# A minibinder against a Bacillota CYTH domain protein

## How the starting design sits

The starting design is a helical minibinder of 65 residues, set against a CYTH domain-containing protein from a Bacillota bacterium.

Target: MKFEKEITVEVSCNIEELLKILKENAFELKEVYDVNDIYMIDKKYKSIEDKLELLKHTILIRDIIEENKETKQITYKYKEYDENGNITKQGKTNCKINSIEEAVNLFNALDYEKLININDHLLVYANKDDEFVIECVNNKHIYIEIEDKCNYIDKCYKSDEEMKDAINKYNLPLKQNNYYAKKALDELNEI

Starting binder: MSLVEKRVREDYPAAMAVYDEHKGELRPEDHQQFFNDVHKFVKLGMSDEDAARDFIEFMRAKYAQ

Here is the predicted structure of the unmutated complex.
């Protein structure tokens, strides 16, 4: 059985302090890239008051910037449910595009509008035991993300508790005791 | 075998079907990047098949330079 889980927690220190702690614990930088997202929403859903529910109706226009490559795409995720609330069908549709601006113009013409922007600077760090994704969002929030399957070390976290233990092992200064931070929700709450 | 190659082979059968069909087009030094890119772009929202096909198209363009 394939087990996919992740946790995300905001840190209370600045990036220089965080990286100092990681380096003191033998973490090394493995990868750096940017992901810049525009969340577009169909105007008919704009009146939804529950912000988490509102975010479920968004489409992402995504700009992925690597050292030698830039990839621009539109991503739509969908889920279908039965009468008991179980997922019966789900998937992703991804379409490469040439222009972020033209994609925004297309969706505006379809009565979509921008909801939030997320500019995410990602730093992947790993040591012998653990692998973290450091995310600097909109130049003000710093998150640590752990996925159950590591890319740069031979590690598979077996549970949420194992991922939380990995973060706590290094005494990182956490902003709050919430390991399920939602970056887009945090940004939406600030507007 | 690298860690990421092992995981892609285990978790992404559609990507591996693309790899097996097109690996003869790749220079020896570029095979590892296939696995890195599939893993990364699946996390970023692509299906594993699309991430694999996108890599092949990118490399074709690169080799044509």
């Amino acid at each position: 059985m394939k087990f996919e889980k992740e946790i995300t927690v905001e840190v209370s220190c600045n990036i220089e302090e965080l990286l100092k702690i990681l380096k003191e614990n033998a973490f090394e930088l493995k990868e750096v890239y940017d992901v810049n997202d525009i969340y577009m929403i169909d105007k008919k859903y704009k009146s939804i008051e529950d912000k988490l529910e509102l975010l479920k109706h968004t489409i992402l226009i995504r700009d992925i910037i690597e050292e030698n490559k830039e990839t621009k795409q539109i991503t739509y995720k969908y889920k279908e449910y039965d009468e008991n609330g179980n997922i019966t069908k789900q998937g992703k549709t991804n379409c490469k595009i040439n222009s972020i601006e033209e994609a925004v113009n297309l969706f505006n013409a379809l009565d979509y509008e921008k909801l939030i922007n997320i500019n995410d600077h990602l730093l992947v760090y790993a040591n012998k035991d653990d692998e973290f994704v450091i995310e600097c969002v909109n130049n003000k929030h710093i998150y640590i993300e752990i996925e159950d399957k590591c890319n740069y070390i031979d590690k598979c976290y077996k549970s949420d508790e194992e991922m939380k233990d990995a973060i706590n092992k290094y005494n990182l200064p956490l902003k709050q005791n919430n390991y399920y931070a939602k970056k887009a929700l945090d940004e939406l709450n600030e507007i | 075998m690298s860690l990421v190659e092992k995981r892609v082979r285990e978790d992404y059968p559609a990507a591996m079907a693309v790899y097996d069909e097109h690996k003869g087009e790749l220079r020896p030094e570029d095979h590892q990047q296939f696995f890195n890119d599939v893993h990364k772009f699946v996390k970023l929202g692509m299906s594993d098949e699309d991430a694999a096909r996108d890599f092949i198209e990118f490399m074709r363009a690169k080799y044509a330079q």

The binder's helix 3 lies across the target's strands, with Phe41 and Leu44 on target Ile64, and Lys40 and Lys43 pairing with target glutamates. Helix 1 meets the target loop running from Lys149 to Cys156, while helix 4 reaches target Lys69 and Lys96.

All structures and outcomes here come from computation, and no affinity has been measured. Each candidate changes the binder and is compared with the incumbent, the best design so far, which stays unless outscored.

## Helix 3 and its surroundings

Leu3Ala with Met46Phe scores far below the incumbent. Originally, Leu3 rests on target Ile153 and Asp154, and the loop residue Met46 on target Lys96. The candidate has no reliable pose, so the effects of shrinking one side chain and stiffening the other cannot be traced.

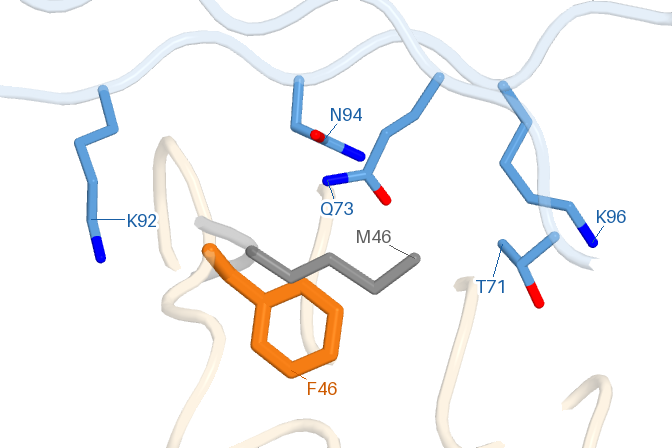
Met46Phe overlaid on the earlier pose near target Lys92, Asn94 and Lys96, with the old side chain gray, the new orange and target residues blue. Only one of the repeated predictions is pictured each time, with dashes for its possible hydrogen bonds; the discussion ignores those that don't recur across predictions.

Tyr12Leu with Leu44Met is predicted to be very damaging. Tyr12 has no consistent target contact, whereas Leu44 sits against target Tyr33 and Ile64. Flexible methionine may fill that site less snugly, although the binding mode is uncertain and Tyr12 could support the fold.

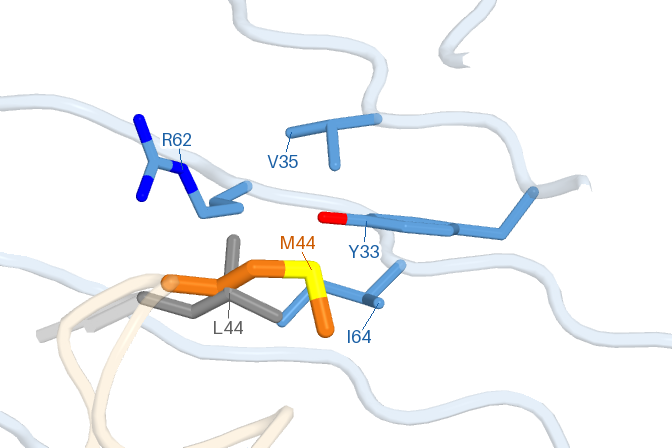
Leu44Met beside target Tyr33, Val35, Arg62 and Ile64.

The pair Val4Asn and Phe41Val underperforms in silico. Val4 touches target Asn151, and Phe41 spans target Ile64, Glu66 and Thr71. Valine may be too short to cover that patch, but no dependable pose emerges to show it.

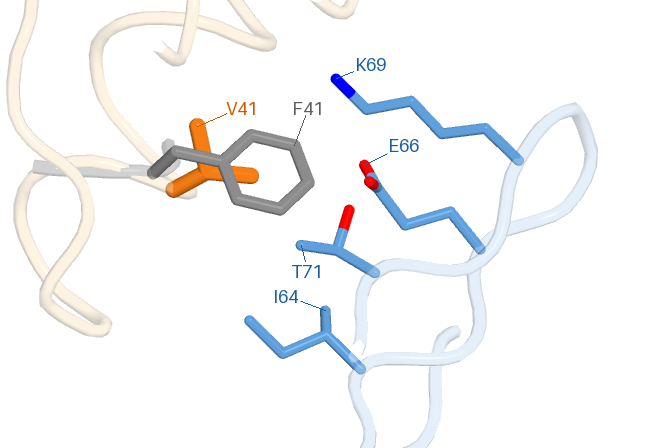
Phe41Val near target Ile64, Glu66, Lys69 and Thr71.

Predicted affinity decreases with Phe41Leu and Gly45Arg, and the placement is again unclear. Leucine gives up the ring at 41. The loop residue Gly45 only grazes target Thr75, Lys92 and Asn94, so arginine could bring crowding and like charge.

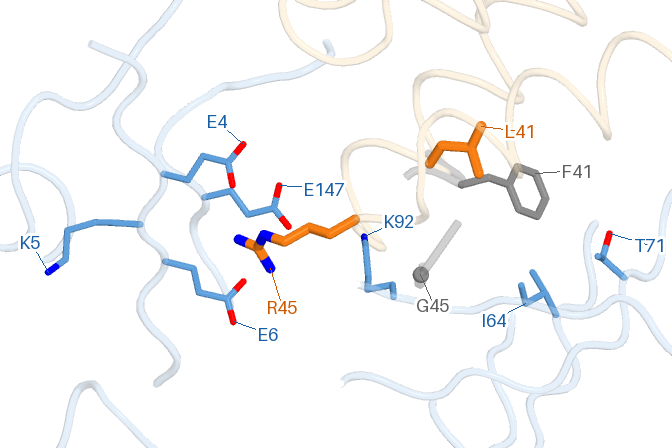
Gly45Arg and Phe41Leu overlaid on the earlier pose, near target Ile64, Thr71 and Lys92.

## Charged contacts on the loop and strands

Arg7Glu with His39Gln is expected to hurt badly. Arg7 lies along target Lys149 and hydrogen bonds to the backbone of Cys150 and Lys155, while His39 rests on target Asn151. Glutamate cannot donate such bonds, a possible cost that the unresolved pose leaves unconfirmed.

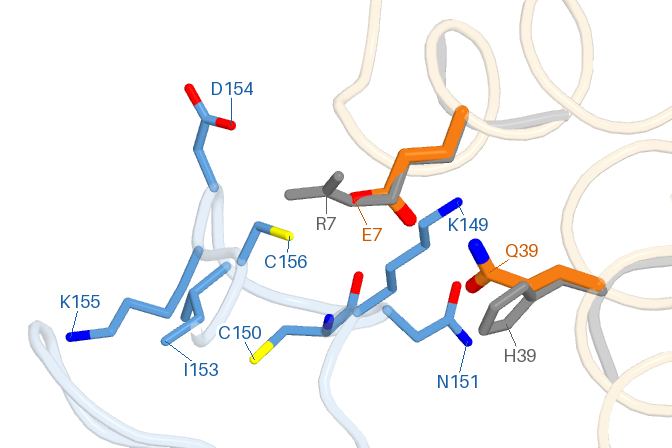
Arg7Glu and His39Gln overlaid on the earlier pose, beside the target loop from Lys149 to Cys156.

Combining Lys40Phe and Asp54Gln sharply lowers predicted affinity. Lys40 forms salt bridges with target Glu31 and Glu66, and Asp54 with target Lys69 and Lys96. The model cannot place this candidate with confidence, but neither neutral replacement could keep those charge pairs.

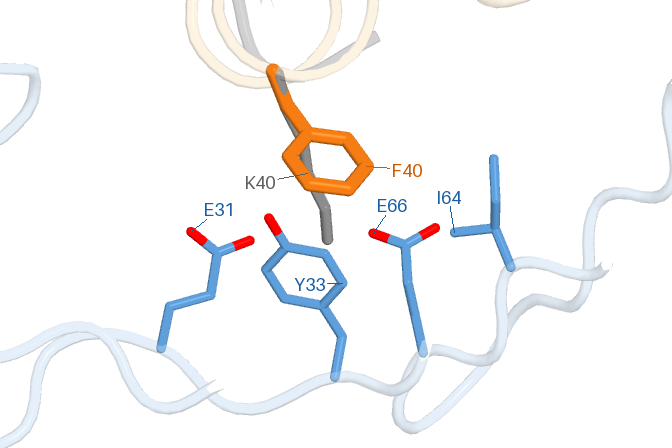
Lys40Phe overlaid on the earlier pose, near target Glu31, Tyr33, Ile64 and Glu66.

Phe41Thr with Lys43Arg underperforms by a wide margin in silico, without a trustworthy pose. Arginine retains the charge that pairs Lys43 with target Glu147, though in a bulkier group. Threonine, like valine, may reach too little of the surface under Phe41.

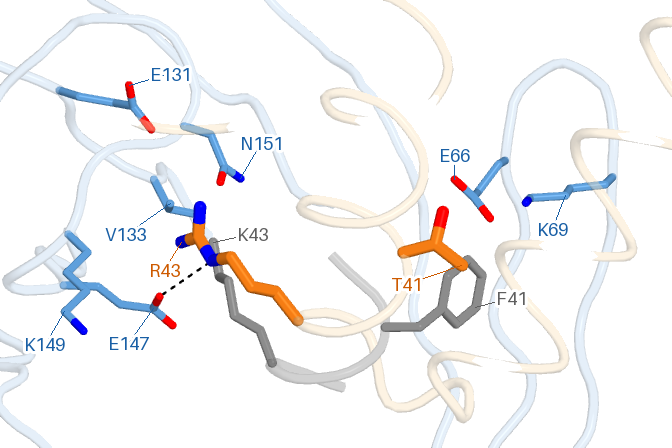
Lys43Arg and Phe41Thr with target Glu66, Lys69 and Glu147.

## Helix 1 and the glutamates facing helix 3

Leu3Ala with Phe41His scores far above the incumbent, and both changes are carried forward. His41 trades phenylalanine's packing for a hydrogen bond to target Glu66, suggesting that a polar ring suits this partly charged patch. Ala3 contacts target Lys149 and Cys150 in place of Ile153 and Asp154.

Nearby, binder Val4 gains a backbone hydrogen bond to target Cys150 and Arg7 a salt bridge to target Asp148, though Asp11 loses its bridge to target Lys149. The smaller alanine may let helix 1 settle differently, but it also appears in the low-scoring Met46Phe candidate, and neither change is tested alone.

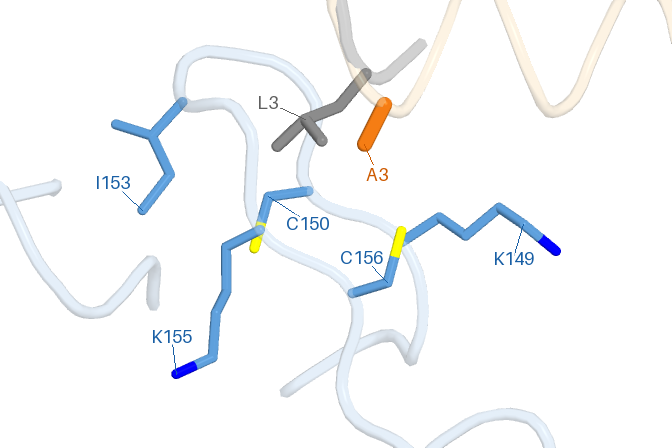
Leu3Ala near target Lys149, Cys150 and Ile153, with the old binder overlaid on the new pose.

Met1His with Lys40Tyr is predicted to be highly damaging and yields no reliable pose. Met1 merely brushes target Asp154, whereas Lys40 bridges target Glu31 and Glu66. As with phenylalanine, losing the charge at 40 is a plausible cause.

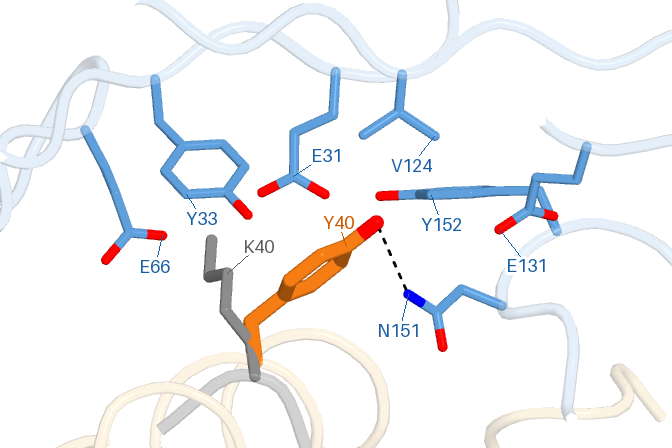
Lys40Tyr near target Glu31, Tyr33 and Glu66.

His41Arg with Lys43His scores below the incumbent. Arg41 bonds to target Glu66 and Thr71 but brings positive charge close to target Lys69. In the incumbent, Lys43 forms salt bridges with target Glu6, Glu145 and Glu147; histidine substitutes hydrogen bonds to the first two. Repulsion and weaker charge pairing may both contribute.

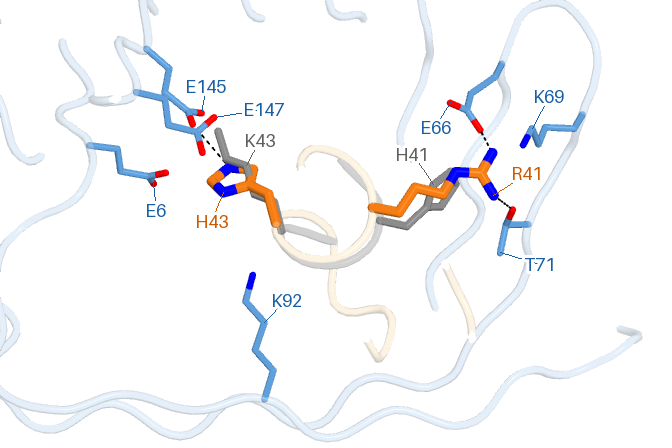
Lys43His and His41Arg among target Glu6, Glu66, Lys69, Glu145 and Glu147.

Asp11Trp with Lys43Arg is expected to hurt. Where Asp11 makes little contact, tryptophan lies against target Lys2, Phe3 and Glu4. Arg43 keeps the bridges to target Glu145 and Glu147 but misses Glu6. Binder Ala3 and Val4 both lose contact with target Cys150, so the new packing may come at the loop's expense.

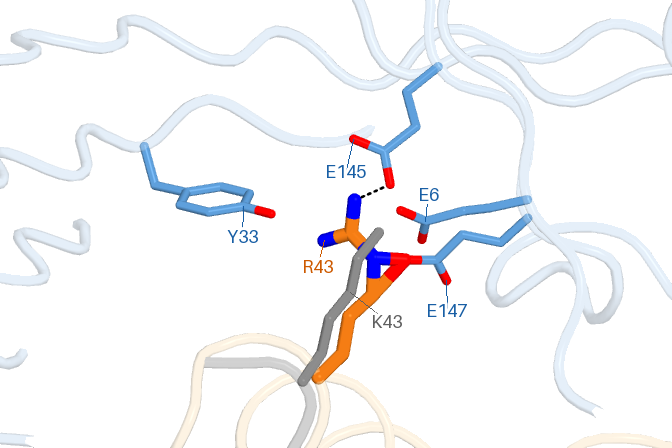
Lys43Arg near target Glu6, Tyr33, Glu145 and Glu147.

## The target's loops and the adjoining strand face

With Arg7Asn and Phe58Leu, predicted affinity increases, and this candidate becomes the incumbent. Asn7 stays against target Lys149 but gives up arginine's salt bridges to Glu147 and Asp148. Leu58, on helix 4, keeps target Asn68 and leaves Lys69.

Elsewhere, binder Asp11 regains its bridge to target Lys149, and Ala3 and Asn36 gain backbone hydrogen bonds with target Asp154 and Asn151, respectively. The smaller side chains may allow better seating, though their contributions cannot be separated.

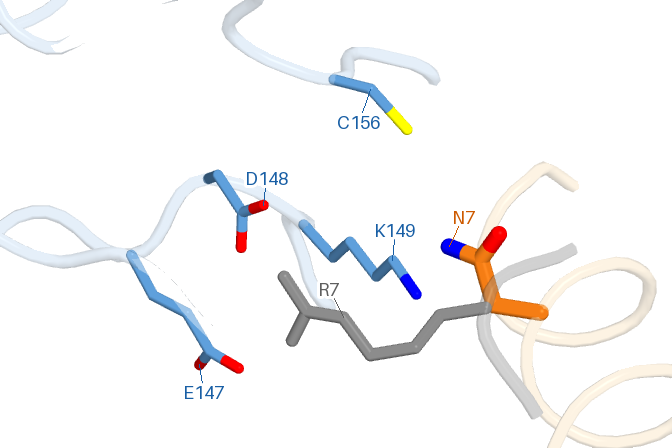
Arg7Asn beside target Glu147, Asp148, Lys149 and Cys156.

Val4Ile with His39Asn scores far lower than the incumbent. Ile4 contacts target Lys149 and Cys150 instead of Asn151. His39 hydrogen bonds to the backbone of target Lys149 and packs against Asn151, but the shorter asparagine hardly reaches either. Binder Asn36 also loses its bonds to target Asn151, suggesting a loosened hold on the loop.

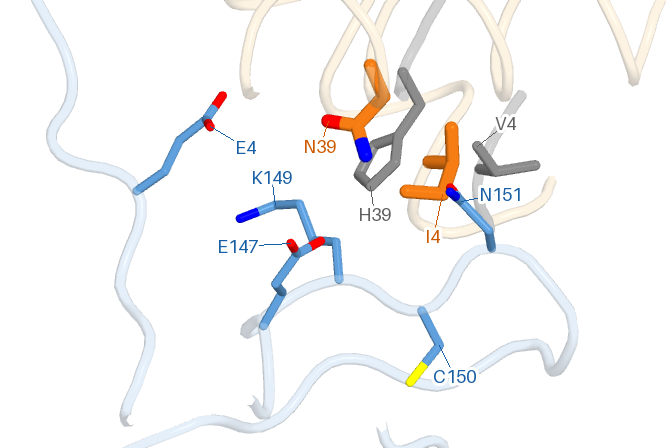
His39Asn and Val4Ile near target Lys149, Cys150 and Asn151.

Val42Leu with Leu58Met underperforms in silico. Either side chain at 42 only skims target Lys92, and Met58 exchanges packing on target Asn68 for a glancing contact with Lys69. Binder Ala3 and Val4 lose target Asp154 and Asn151, a distant shift that these local changes do not readily explain.

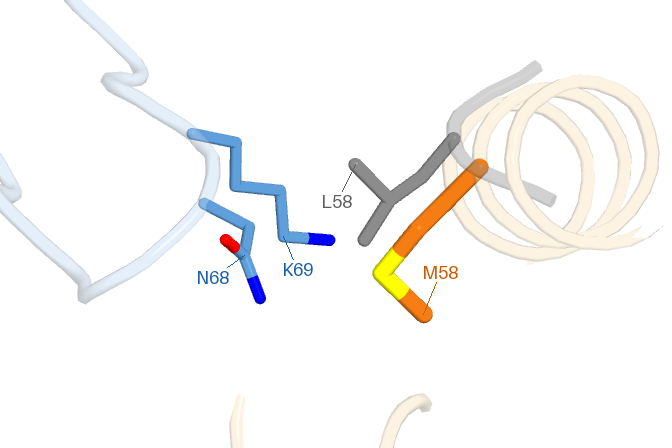
Leu58Met near target Asn68 and Lys69.

Predicted affinity drops steeply for Asn36Trp with Asp54Thr. Trp36 packs on target Asn151 and Tyr152 but retains only part of asparagine's hydrogen bonding to Asn151. Thr54 reduces the salt bridge with target Lys96 to a hydrogen bond. Added bulk apparently does not repay the polar losses.

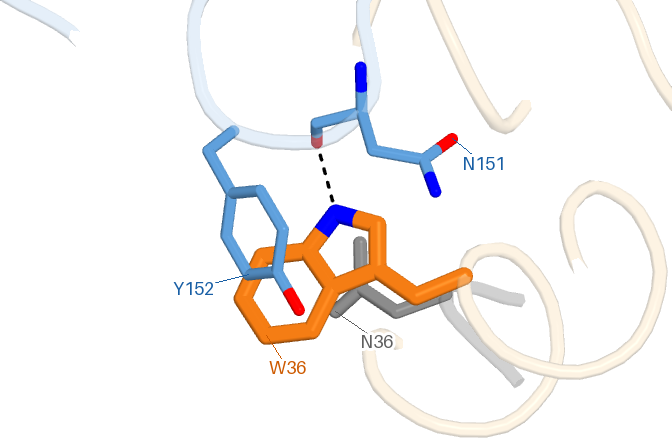
Asn36Trp beside target Asn151 and Tyr152.

Asn36Glu with Leu44Met is predicted to be damaging. Glu36 scarcely meets target Asn151, forfeiting asparagine's hydrogen bonds. Met44 extends its packing to target Glu31 and Glu66, but lacks the backbone hydrogen bonds that Leu44 makes with target Arg62 and Gln73. Either loss could matter.

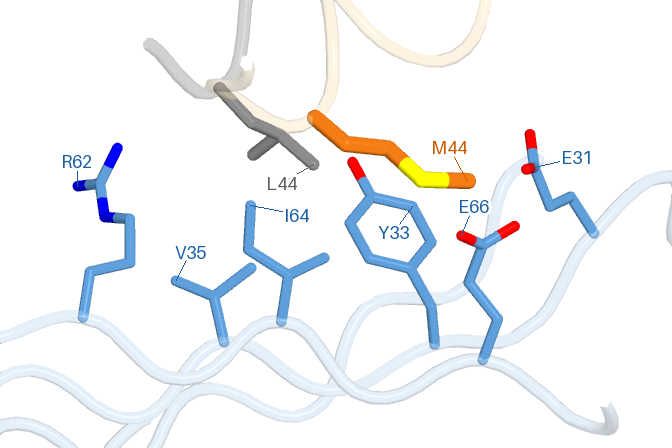
Leu44Met among target Glu31, Tyr33, Arg62, Ile64 and Glu66.

## What the target wants from a binder

The best design carries Leu3Ala, Arg7Asn, Phe41His and Phe58Leu. It scores far above the start and has a confidently modelled interface.

Final binder: MSAVEKNVREDYPAAMAVYDEHKGELRPEDHQQFFNDVHKHVKLGMSDEDAARDFIELMRAKYAQ

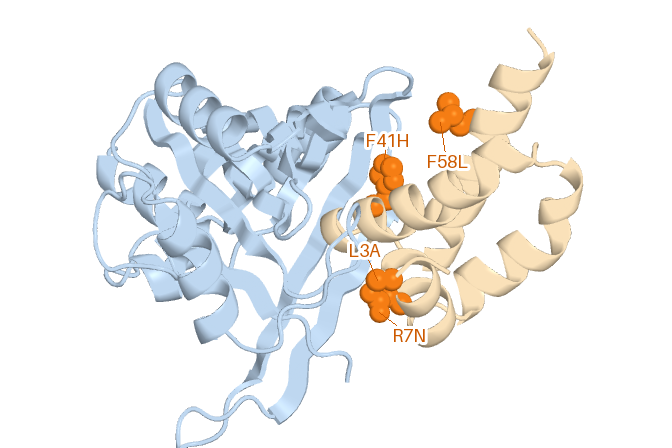
The final complex, with the target pale blue, the binder pale orange and side chains that differ from the start as orange spheres.

On the strands, the predictions favor Leu44 against target Tyr33 and Ile64, and a polar ring, His41, bonded to target Glu66. Complementary charges surround them: Lys40 for target Glu31 and Glu66, Lys43 for target Glu147, and Asp54 for target Lys96.

Along the target's Lys149 to Cys156 loop, they favor compact Ala3, Val4 and Asn7, with Asp11 pairing with target Lys149, Asn36 hydrogen bonding to target Asn151, and His39 reaching the loop's backbone. At the other edge, Leu58 suits target Asn68.

The predictions argue against aromatics at 40, methionine at 44, neutral residues at 54, and replacing Lys43, Asn36 or His39. At 41, candidates with valine, leucine, threonine or arginine all score lower. Because every change comes paired with another, these preferences remain inferences.